A loop proline, flanked by an aspartate and a leucine, lies at the heart of this site on the copper chaperone PCu(A)C from a Verrucomicrobiota bacterium. All structures and changes in binding described here were computed, and none was measured at the bench.

Target sequence: MALIVKTLAAGNANQSGDNTLYTVPPSKSAVVYNMRLVNAAATATTANLKVKPSNTGLPTARIYKKDHVLAVGAMLLVEDPLTLGQGDKVQLNLSGGLSANFTVNGVERDE

Starting minibinder, 69 residues: MSLEEILEKVDKQLDKFDVSDFIKQKIKDEFIKKYNKGTLLYDDDDDEDESEFDFFLRLNVRAFVEIFQ

The predicted pose of the binder on its target:
């Protein structure tokens, strides 16, 4: 068994606009291996997935297609791995249906 | 954006790390596979902010370096 990937965060994003899915804890870094989203709302949603760095001098990064539409019950698996530093946030912006179940999966390390 | 342009940007990020040519090629092969499958994230012609894409690549390439080392 190689490195053990675990659920770093899981929950339900239910706010119009930006929902913080995961914040890297203080004194840690993370490698996010993948994220999974399911549209649990009764209507389609337009999703924008991004990283908001804790360093305000760095730009926010879109980490999936711009304005991706998730139909009711649709699942999105994002498999591009990302290295995040302490305080960096994974955020999901929702417009339309306001219920997305998510997991953020990866590894945390002491830094 | 063409595959060649993407790989140039990936090389620029890889130059920041002390990794072997073998590892560099393994990482570039991941981008080639995604490009050929049409699953690479820049696939619409939206270049609204290249700094955002460059930052994404920074995060993504660093992650591959950490995974493959």
């Amino acid at each position: 068994m190689a490195l053990i990937v675990k659920t770093l965060a899981a929950g339900n994003a239910n706010q119009s606009g930006d929902n913080t899915l995961y914040t890297v804890p203080p004194s840690k870094s993370a490698v996010v291996y993948n994220m999974r989203l399911v549209n649990a709302a009764a209507t389609a949603t337009t999703a924008n997935l991004k990283v908001k760095p804790s360093n305000t001098g760095l730009p926010t990064a879109r980490i999936y297609k711009k304005d991706h539409v998730l139909a009711v019950g649709a699942m999105l698996l994002v498999e591009d791995p990302l290295t995040l530093g302490q305080g960096d946030k994974v955020q999901l912006n929702l417009s339309g249906g306001l219920s997305a179940n998510f997991t953020v999966n990866g590894v945390e390390r002491d830094e | 954006m063409s595959l060649e342009e993407i790989l140039e940007k990936v090389d620029k990020q890889l130059d920041k790390f002390d990794v072997s040519d073998f590892i560099k090629q393994k990482i570039k092969d991941e981008f080639i596979k995604k490009y050929n499958k049409g699953t690479l994230l820049y696939d619409d012609d939206d270049d609204e902010d290249e700094s955002e894409f460059d930052f994404f690549l920074r995060l993504n390439v660093r992650a591959f370096v950490e995974i493959f080392q």

That proline, Pro81, lay against the binder's third helix. Along the helix, Phe55, Phe56 and Leu59 covered a largely nonpolar patch that included target Val51, Pro59, Ala61, Ile63 and Leu82. Binder Asn60, Ala63, Phe64 and Ile67 surrounded the proline itself, while Lys34 and Glu66 formed salt bridges to target Asp80 and Arg109, respectively. Every mutation below is in the binder.

## Design 1

With Asp44→Leu/Asp46→Ser/Phe55→Asn/Ile67→Phe, predicted affinity fell far below that of the start, and no reliable pose emerged. Neither loop aspartate had held a steady contact, but Phe55 had rested on target Pro53, Leu58, Pro59 and Ala61, and Ile67 on target Val31, Tyr33 and Pro81. Losing a ring at the first patch or crowding the second probably did the damage.

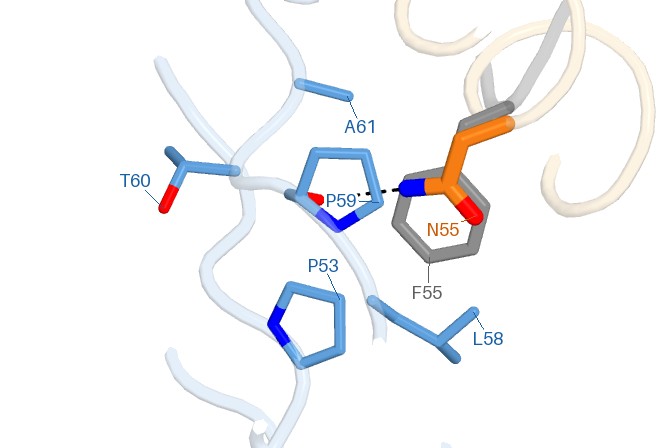
Phe55→Asn, with the old side chain gray, the new one orange, and target Pro53, Leu58, Pro59, Thr60 and Ala61 blue. Here and below, any dashes link polar atoms that lie close in one sampled model; the text follows the consensus of the predictions, so the two can differ.

## Design 2

Asp43→Asn/Phe55→Tyr/Glu66→Asp was predicted to bind better and became the best design so far. Tyr55 kept the phenylalanine's partners, and position 43 still made no lasting contact. The shorter Asp66 retained the salt bridge to target Arg109 and traded packing for a hydrogen bond to target Thr83, a plausible source of the gain, though it was not tested alone.

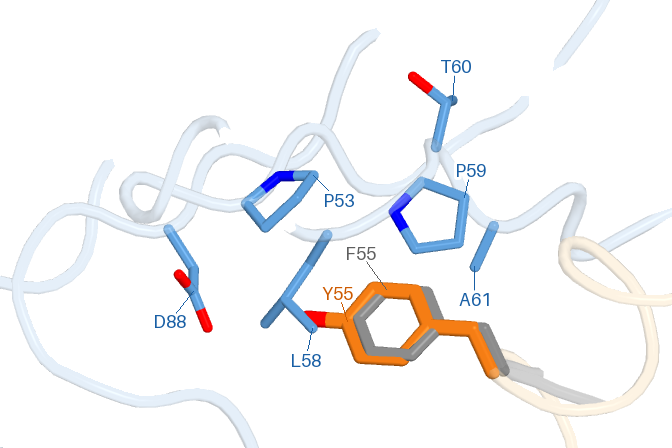
Phe55→Tyr beside target Pro53, Leu58, Pro59, Ala61 and Asp88.

## Design 3

Glu52→Lys/Ala63→Asp/Ile67→Val lowered predicted affinity sharply and left the pose uncertain. Ala63 had nestled against target Pro81, Leu82 and Thr83, where a carboxylate would probably be costly to bury. Trimming Ile67, or placing a lysine near target Arg62, may also have hurt.

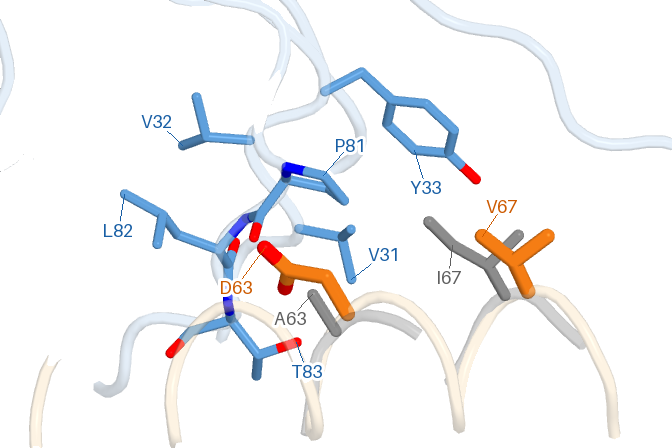
Ala63→Asp/Ile67→Val laid onto the earlier pose, with target Val31, Tyr33, Pro81, Leu82 and Thr83.

## Design 4

The pair Glu52→Asp/Asn60→Arg was predicted to bind far worse. Asn60 had hydrogen-bonded to the backbone of target Pro81, whereas Glu52 had only grazed target residues 60 to 62. With no trustworthy model of the new complex, the loss could not be assigned to either.

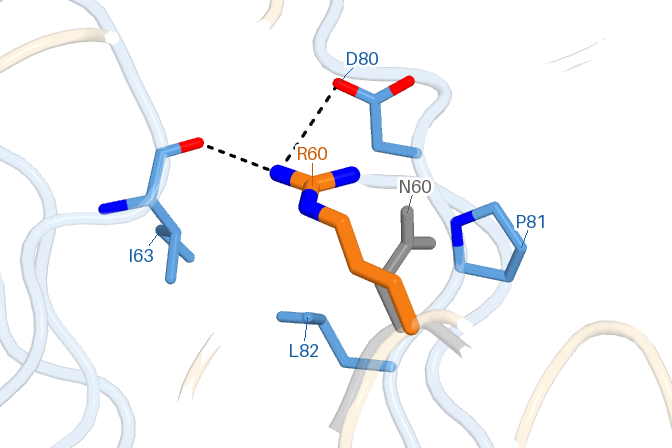
Asn60→Arg near target Ile63, Asp80, Pro81 and Leu82.

## Design 5

Leu41→Ile left predicted affinity essentially unchanged and was not kept. This loop residue still leaned on target Tyr64 and now reached target Ile63 too, but either aliphatic shape seemed to serve.

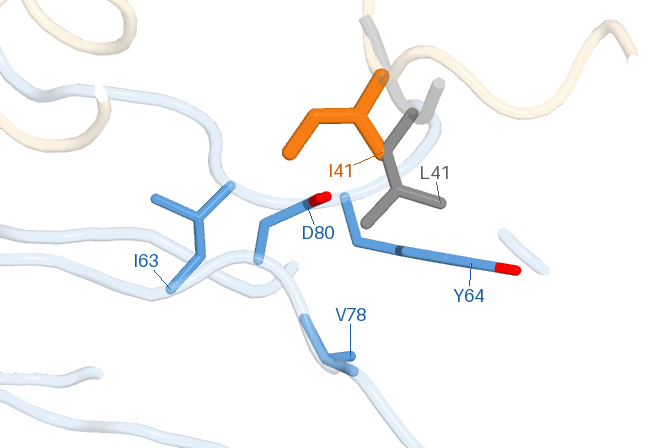
Leu41→Ile beside target Ile63, Tyr64, Val78 and Asp80.

## Design 6

After Asp46→Gln/Phe64→Val/Asp66→Glu, predicted affinity dropped steeply. Val64 only brushed target Pro81, which the ring had covered, and Glu66 made neither of the aspartate's bonds to target Thr83 and Arg109. Position 46 lost a faint contact, and binder Phe56 and Ile67 slipped off target Asp80 and Val31, respectively. Since glutamate had reached Arg109 in the starting design, the smaller residue at 64 may have unsettled this end of the helix.

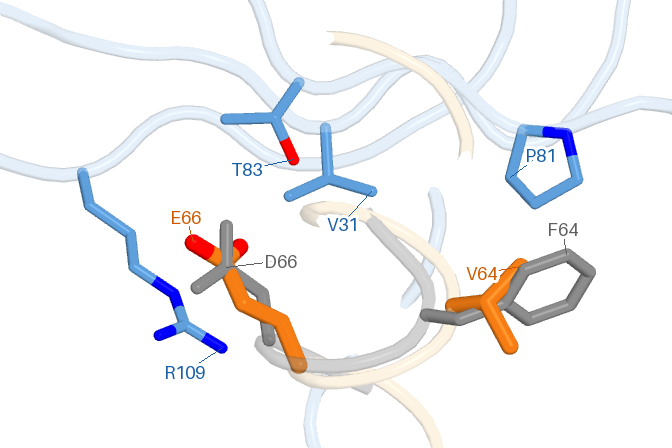
Phe64→Val/Asp66→Glu with target Val31, Pro81, Thr83 and Arg109.

## Design 7

Arg62→Lys was predicted to bind about as well as design 2, which remained the best so far. Lysine lay against target Thr83 as arginine had, and its approach to the like charge of target Arg109 carried no evident cost.

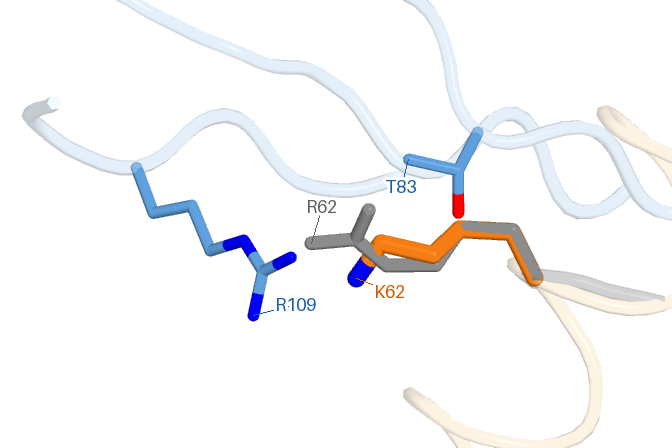
Arg62→Lys next to target Thr83 and Arg109.

## Design 8

Leu41→Ile/Asp47→Tyr/Ser51→Lys/Phe64→Tyr raised predicted affinity, and all four were carried forward. Where Asp47 had lacked a steady partner, Tyr47 lay against target Arg62 and hydrogen-bonded to its backbone. Nearby, binder Asp46 engaged target Arg62 and Lys65, and binder Glu48 paired with target Lys66. Positions 41 and 64 kept their contacts, while position 51 eased away from target Pro59, so the newly engaged loop seemed the likeliest contributor.

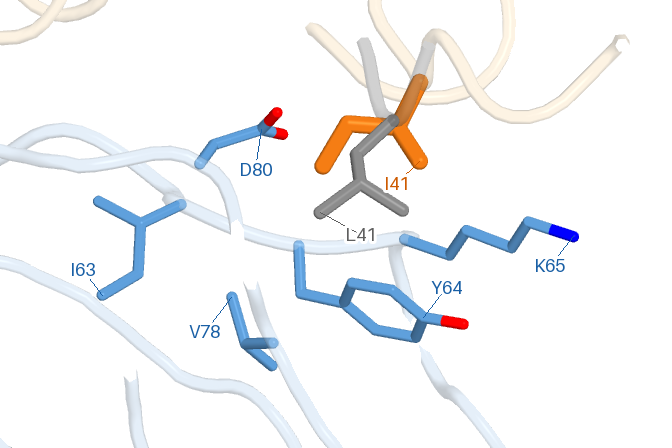
Leu41→Ile with target Ile63, Tyr64, Lys65 and Asp80.

## Design 9

On its own, Asn60→Arg made no appreciable difference to predicted affinity and was not adopted. Arginine preserved the bond to the target Pro81 backbone and added a salt bridge to target Asp80, perhaps offset by the bridges that binder Glu48 and Glu52 lost. Design 4's drop may therefore have involved Asp52 or the earlier background.

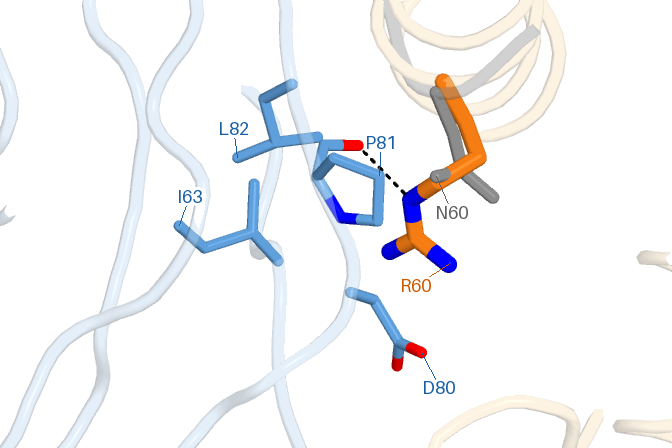
Asn60→Arg alongside target Ile63, Asp80, Pro81 and Leu82.

## Design 10

Asp45→Arg/Ala63→Ile/Gln69→His was predicted to bind much worse, and the binder could not be placed with confidence. Asp45 had only skimmed target Lys66 and Gln69 had no regular partner, so suspicion fell on the branched isoleucine in alanine's tight space against target Pro81 to Thr83.

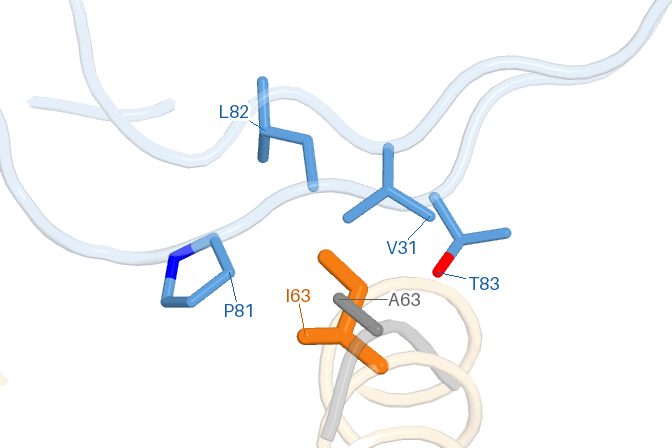
Ala63→Ile facing target Val31, Pro81, Leu82 and Thr83.

## Design 11

With Asp29→Asn/Glu52→Ala, predicted affinity rose, giving a new best design so far. Position 29 stayed out of contact. Ala52 gave up the glutamate's salt bridge and hydrogen bond to target Arg62 and settled on target Pro59. Binder Lys34 gained packing against target Asp80, while binder Asp46 lost contacts. This exchange did not clearly explain the gain.

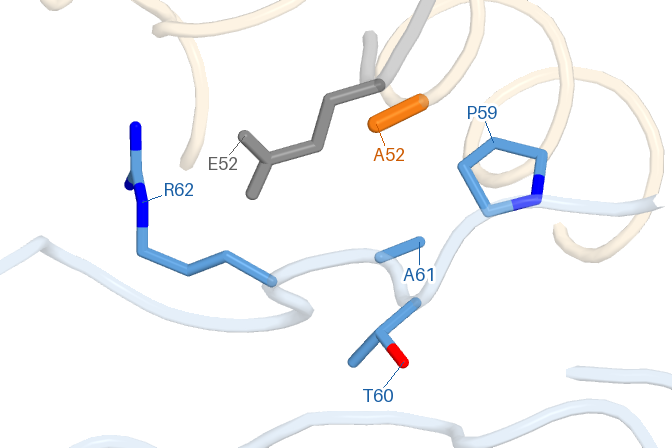
Glu52→Ala beside target Pro59, Thr60, Ala61 and Arg62.

## Design 12

Glu48→Met/Arg58→Phe/Leu59→Val/Asn60→Gly was predicted to bind worse. Val59 kept its backbone hydrogen bond to target Thr83 but no longer reached target Val51 or Leu82. Gly60 lost the bond to target Pro81, Met48 the bridge to target Lys66, and Phe58 a marginal contact. Thinner packing and glycine's poor helix propensity could both have contributed.

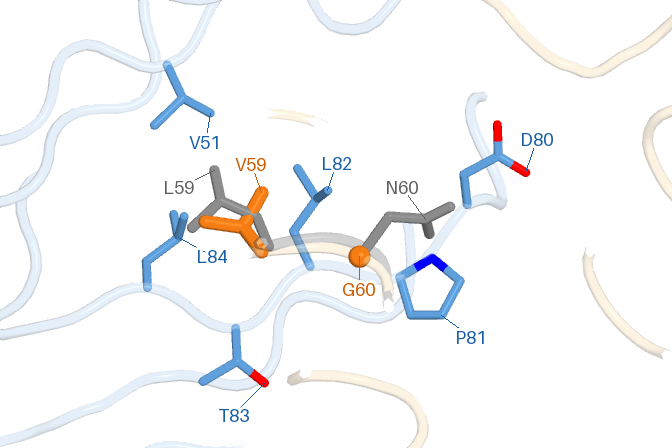
Leu59→Val/Asn60→Gly with target Val51 and Asp80 through Leu84.

## Design 13

Ile41→Leu/Tyr47→Asp/Tyr64→Phe, three returns to starting residues, lowered predicted affinity. Asp47 let go of target Arg62, whereas Leu41 and Phe64 still met target Tyr64 and Pro81, respectively. As the swap at 41 had been neutral alone, one or both binder tyrosines probably mattered here.

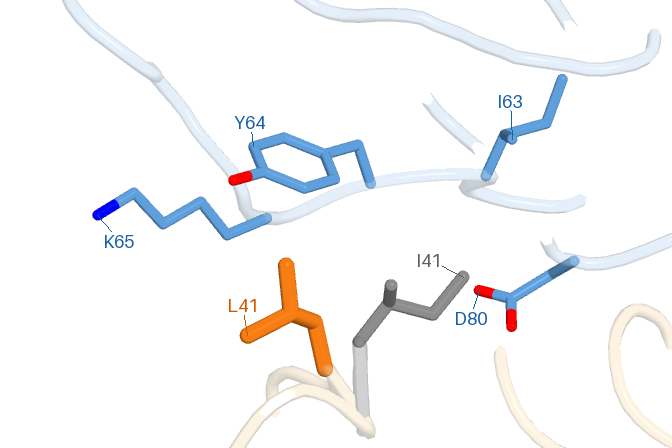
Ile41→Leu near target Ile63, Tyr64, Lys65 and Asp80.

## Design 14

Glu48→Lys/Ala52→Val/Phe56→Trp/Ala63→Met brought a large fall in predicted affinity, and the binder moved. Trp56 left target Ile63 and Leu82 for Val51, Thr83 and Leu84, while Met63 lost target Pro81 and the hydrogen bond to Thr83. Val52 stayed on target Pro59, but Lys48 forfeited its position's salt bridge. The bulkier side chains apparently did not fit the original pose.

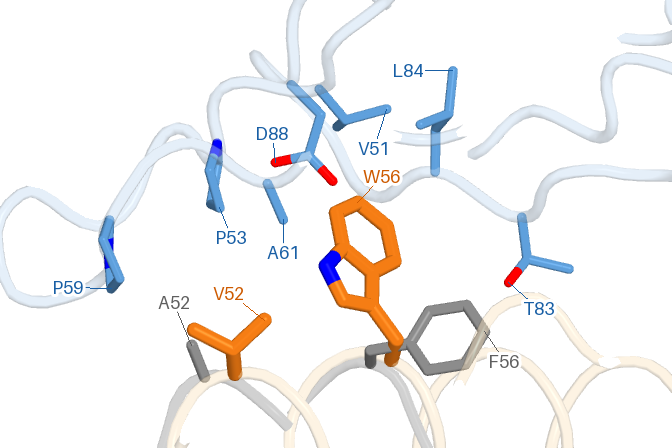
Ala52→Val/Phe56→Trp, with the old binder laid onto the new pose, near target Val51, Pro59, Thr83 and Leu84.

## Design 15

For Glu48→Lys/Leu59→Trp/Ala63→Asn, predicted affinity plunged and no dependable pose was found. Lys48 replaced the acidic partner of target Lys66, Trp59 may have overfilled the space by target Val51, Leu82 and Leu84, and Asn63 added polar bulk at a close contact. Their effects could not be separated.

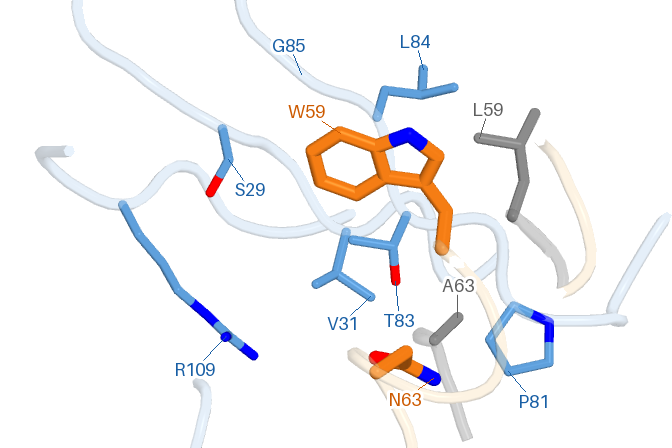
Leu59→Trp/Ala63→Asn with target Val31, Pro81, Thr83 and Leu84.

## Design 16

Glu48→Asn/Lys51→Arg/Ala52→Val/Ile67→Leu was predicted to bind far worse, with its placement unresolved. Positions 51 and 52 had bordered target Pro59. Removing the charge opposite target Lys66, or changing the branching that fitted target Val31, Tyr33 and Pro81, might have mattered, but the contacts offered no firm explanation.

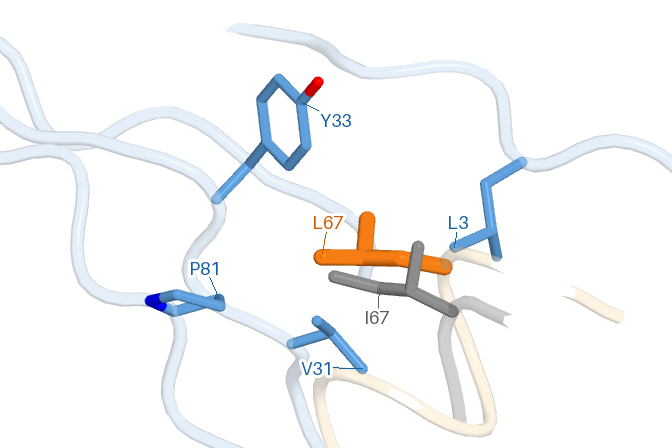
Ile67→Leu among target Leu3, Val31, Tyr33 and Pro81.

## Design 17

Ala63→Ile alone cut predicted affinity drastically and left no credible pose. Alanine's methyl had fitted against target Pro81, Leu82 and Thr83, with the binder backbone near enough to hydrogen-bond to the threonine. Isoleucine probably prevented that close approach, which could also account for design 10.

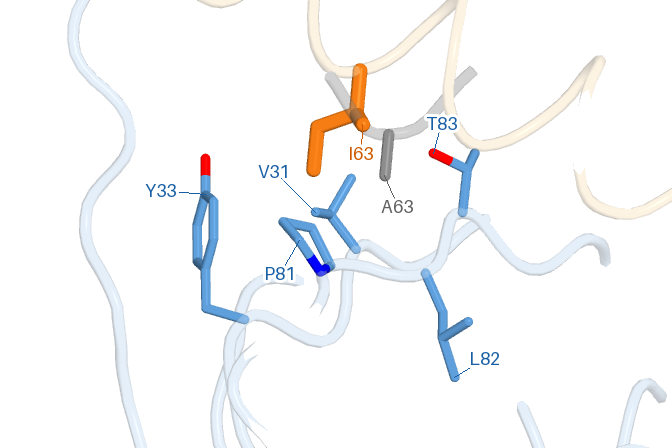
Ala63→Ile with target Val31, Tyr33, Pro81, Leu82 and Thr83.

## Design 18

Leu59→Tyr was predicted to bind better than design 11 and replaced it as the best so far. Tyrosine kept leucine's contacts with target Val51, Leu82 and Leu84, held the backbone bond to Thr83, and extended to target Ala61. The flat ring seemed to fill this patch more completely, and the gain came even though binder Tyr47 lost hold of target Arg62.

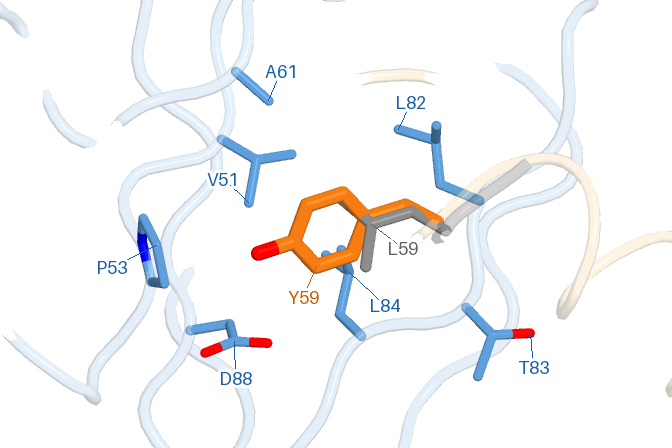
Leu59→Tyr among target Val51, Ala61, Leu82, Thr83 and Leu84.

## Design 19

Asp46→Asn/Asn60→Gln/Arg62→Asn/Ile67→Ser sent predicted affinity far down, without a convincing pose. Serine removed most of the nonpolar surface that had faced target Val31, Tyr33 and Pro81, and Asn46 lacked the charge that had paired with target Arg62. Either could have hurt, as could altering the contacts of binder positions 60 and 62 with target Pro81 and Thr83.

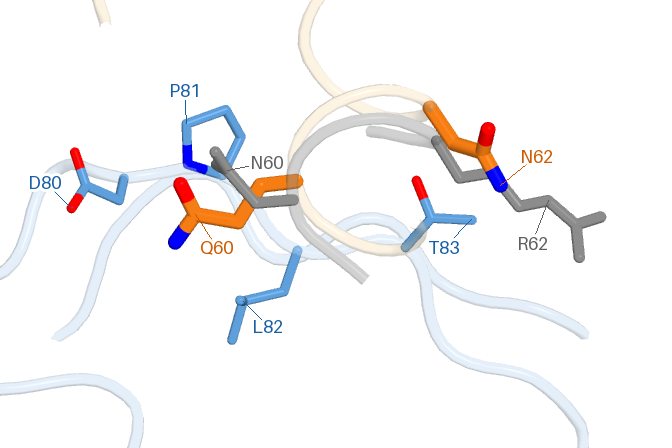
Asn60→Gln/Arg62→Asn beside target Asp80, Pro81, Leu82 and Thr83.

## The final design

Design 18 was the best overall, with a confidently modelled interface and a predicted affinity far above the start. It carried Asp29→Asn/Leu41→Ile/Asp43→Asn/Asp47→Tyr/Ser51→Lys/Glu52→Ala/Phe55→Tyr/Leu59→Tyr/Phe64→Tyr/Glu66→Asp.

Final sequence: MSLEEILEKVDKQLDKFDVSDFIKQKIKNEFIKKYNKGTLIYNDDDYEDEKAFDYFLRYNVRAYVDIFQ

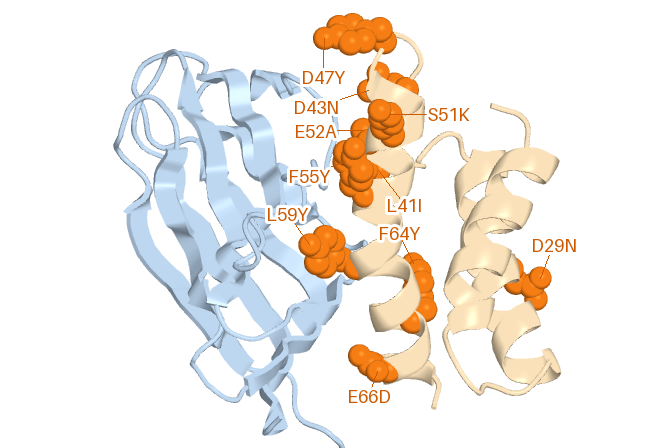
The final complex, with the target pale blue, the binder pale orange and side chains that differ from the start as orange spheres.

The predictions favored a helix lying close against target Pro81 to Thr83, with alanine at binder position 63. Every design with something larger there was predicted to bind far worse, although only isoleucine was tested alone. Tyrosine at 59 suited the target's Val51, Ala61, Leu82 and Leu84 patch better than leucine did. Evidence from combined mutations also supported rings at binder positions 55 and 64, phenylalanine at 56, isoleucine at 67, and aspartate at 66 beside target Thr83 and Arg109.

Elsewhere the binder had more freedom: leucine or isoleucine at 41, arginine or lysine at 62 and, in one background, arginine in place of asparagine as the hydrogen-bond donor at 60. Salt bridges were a poor guide, since predicted affinity could rise as one was lost. Overall, the predictions favored keeping the helix's nonpolar face filled, and avoiding bulk at 63 or small side chains at 55, 59, 64 and 67.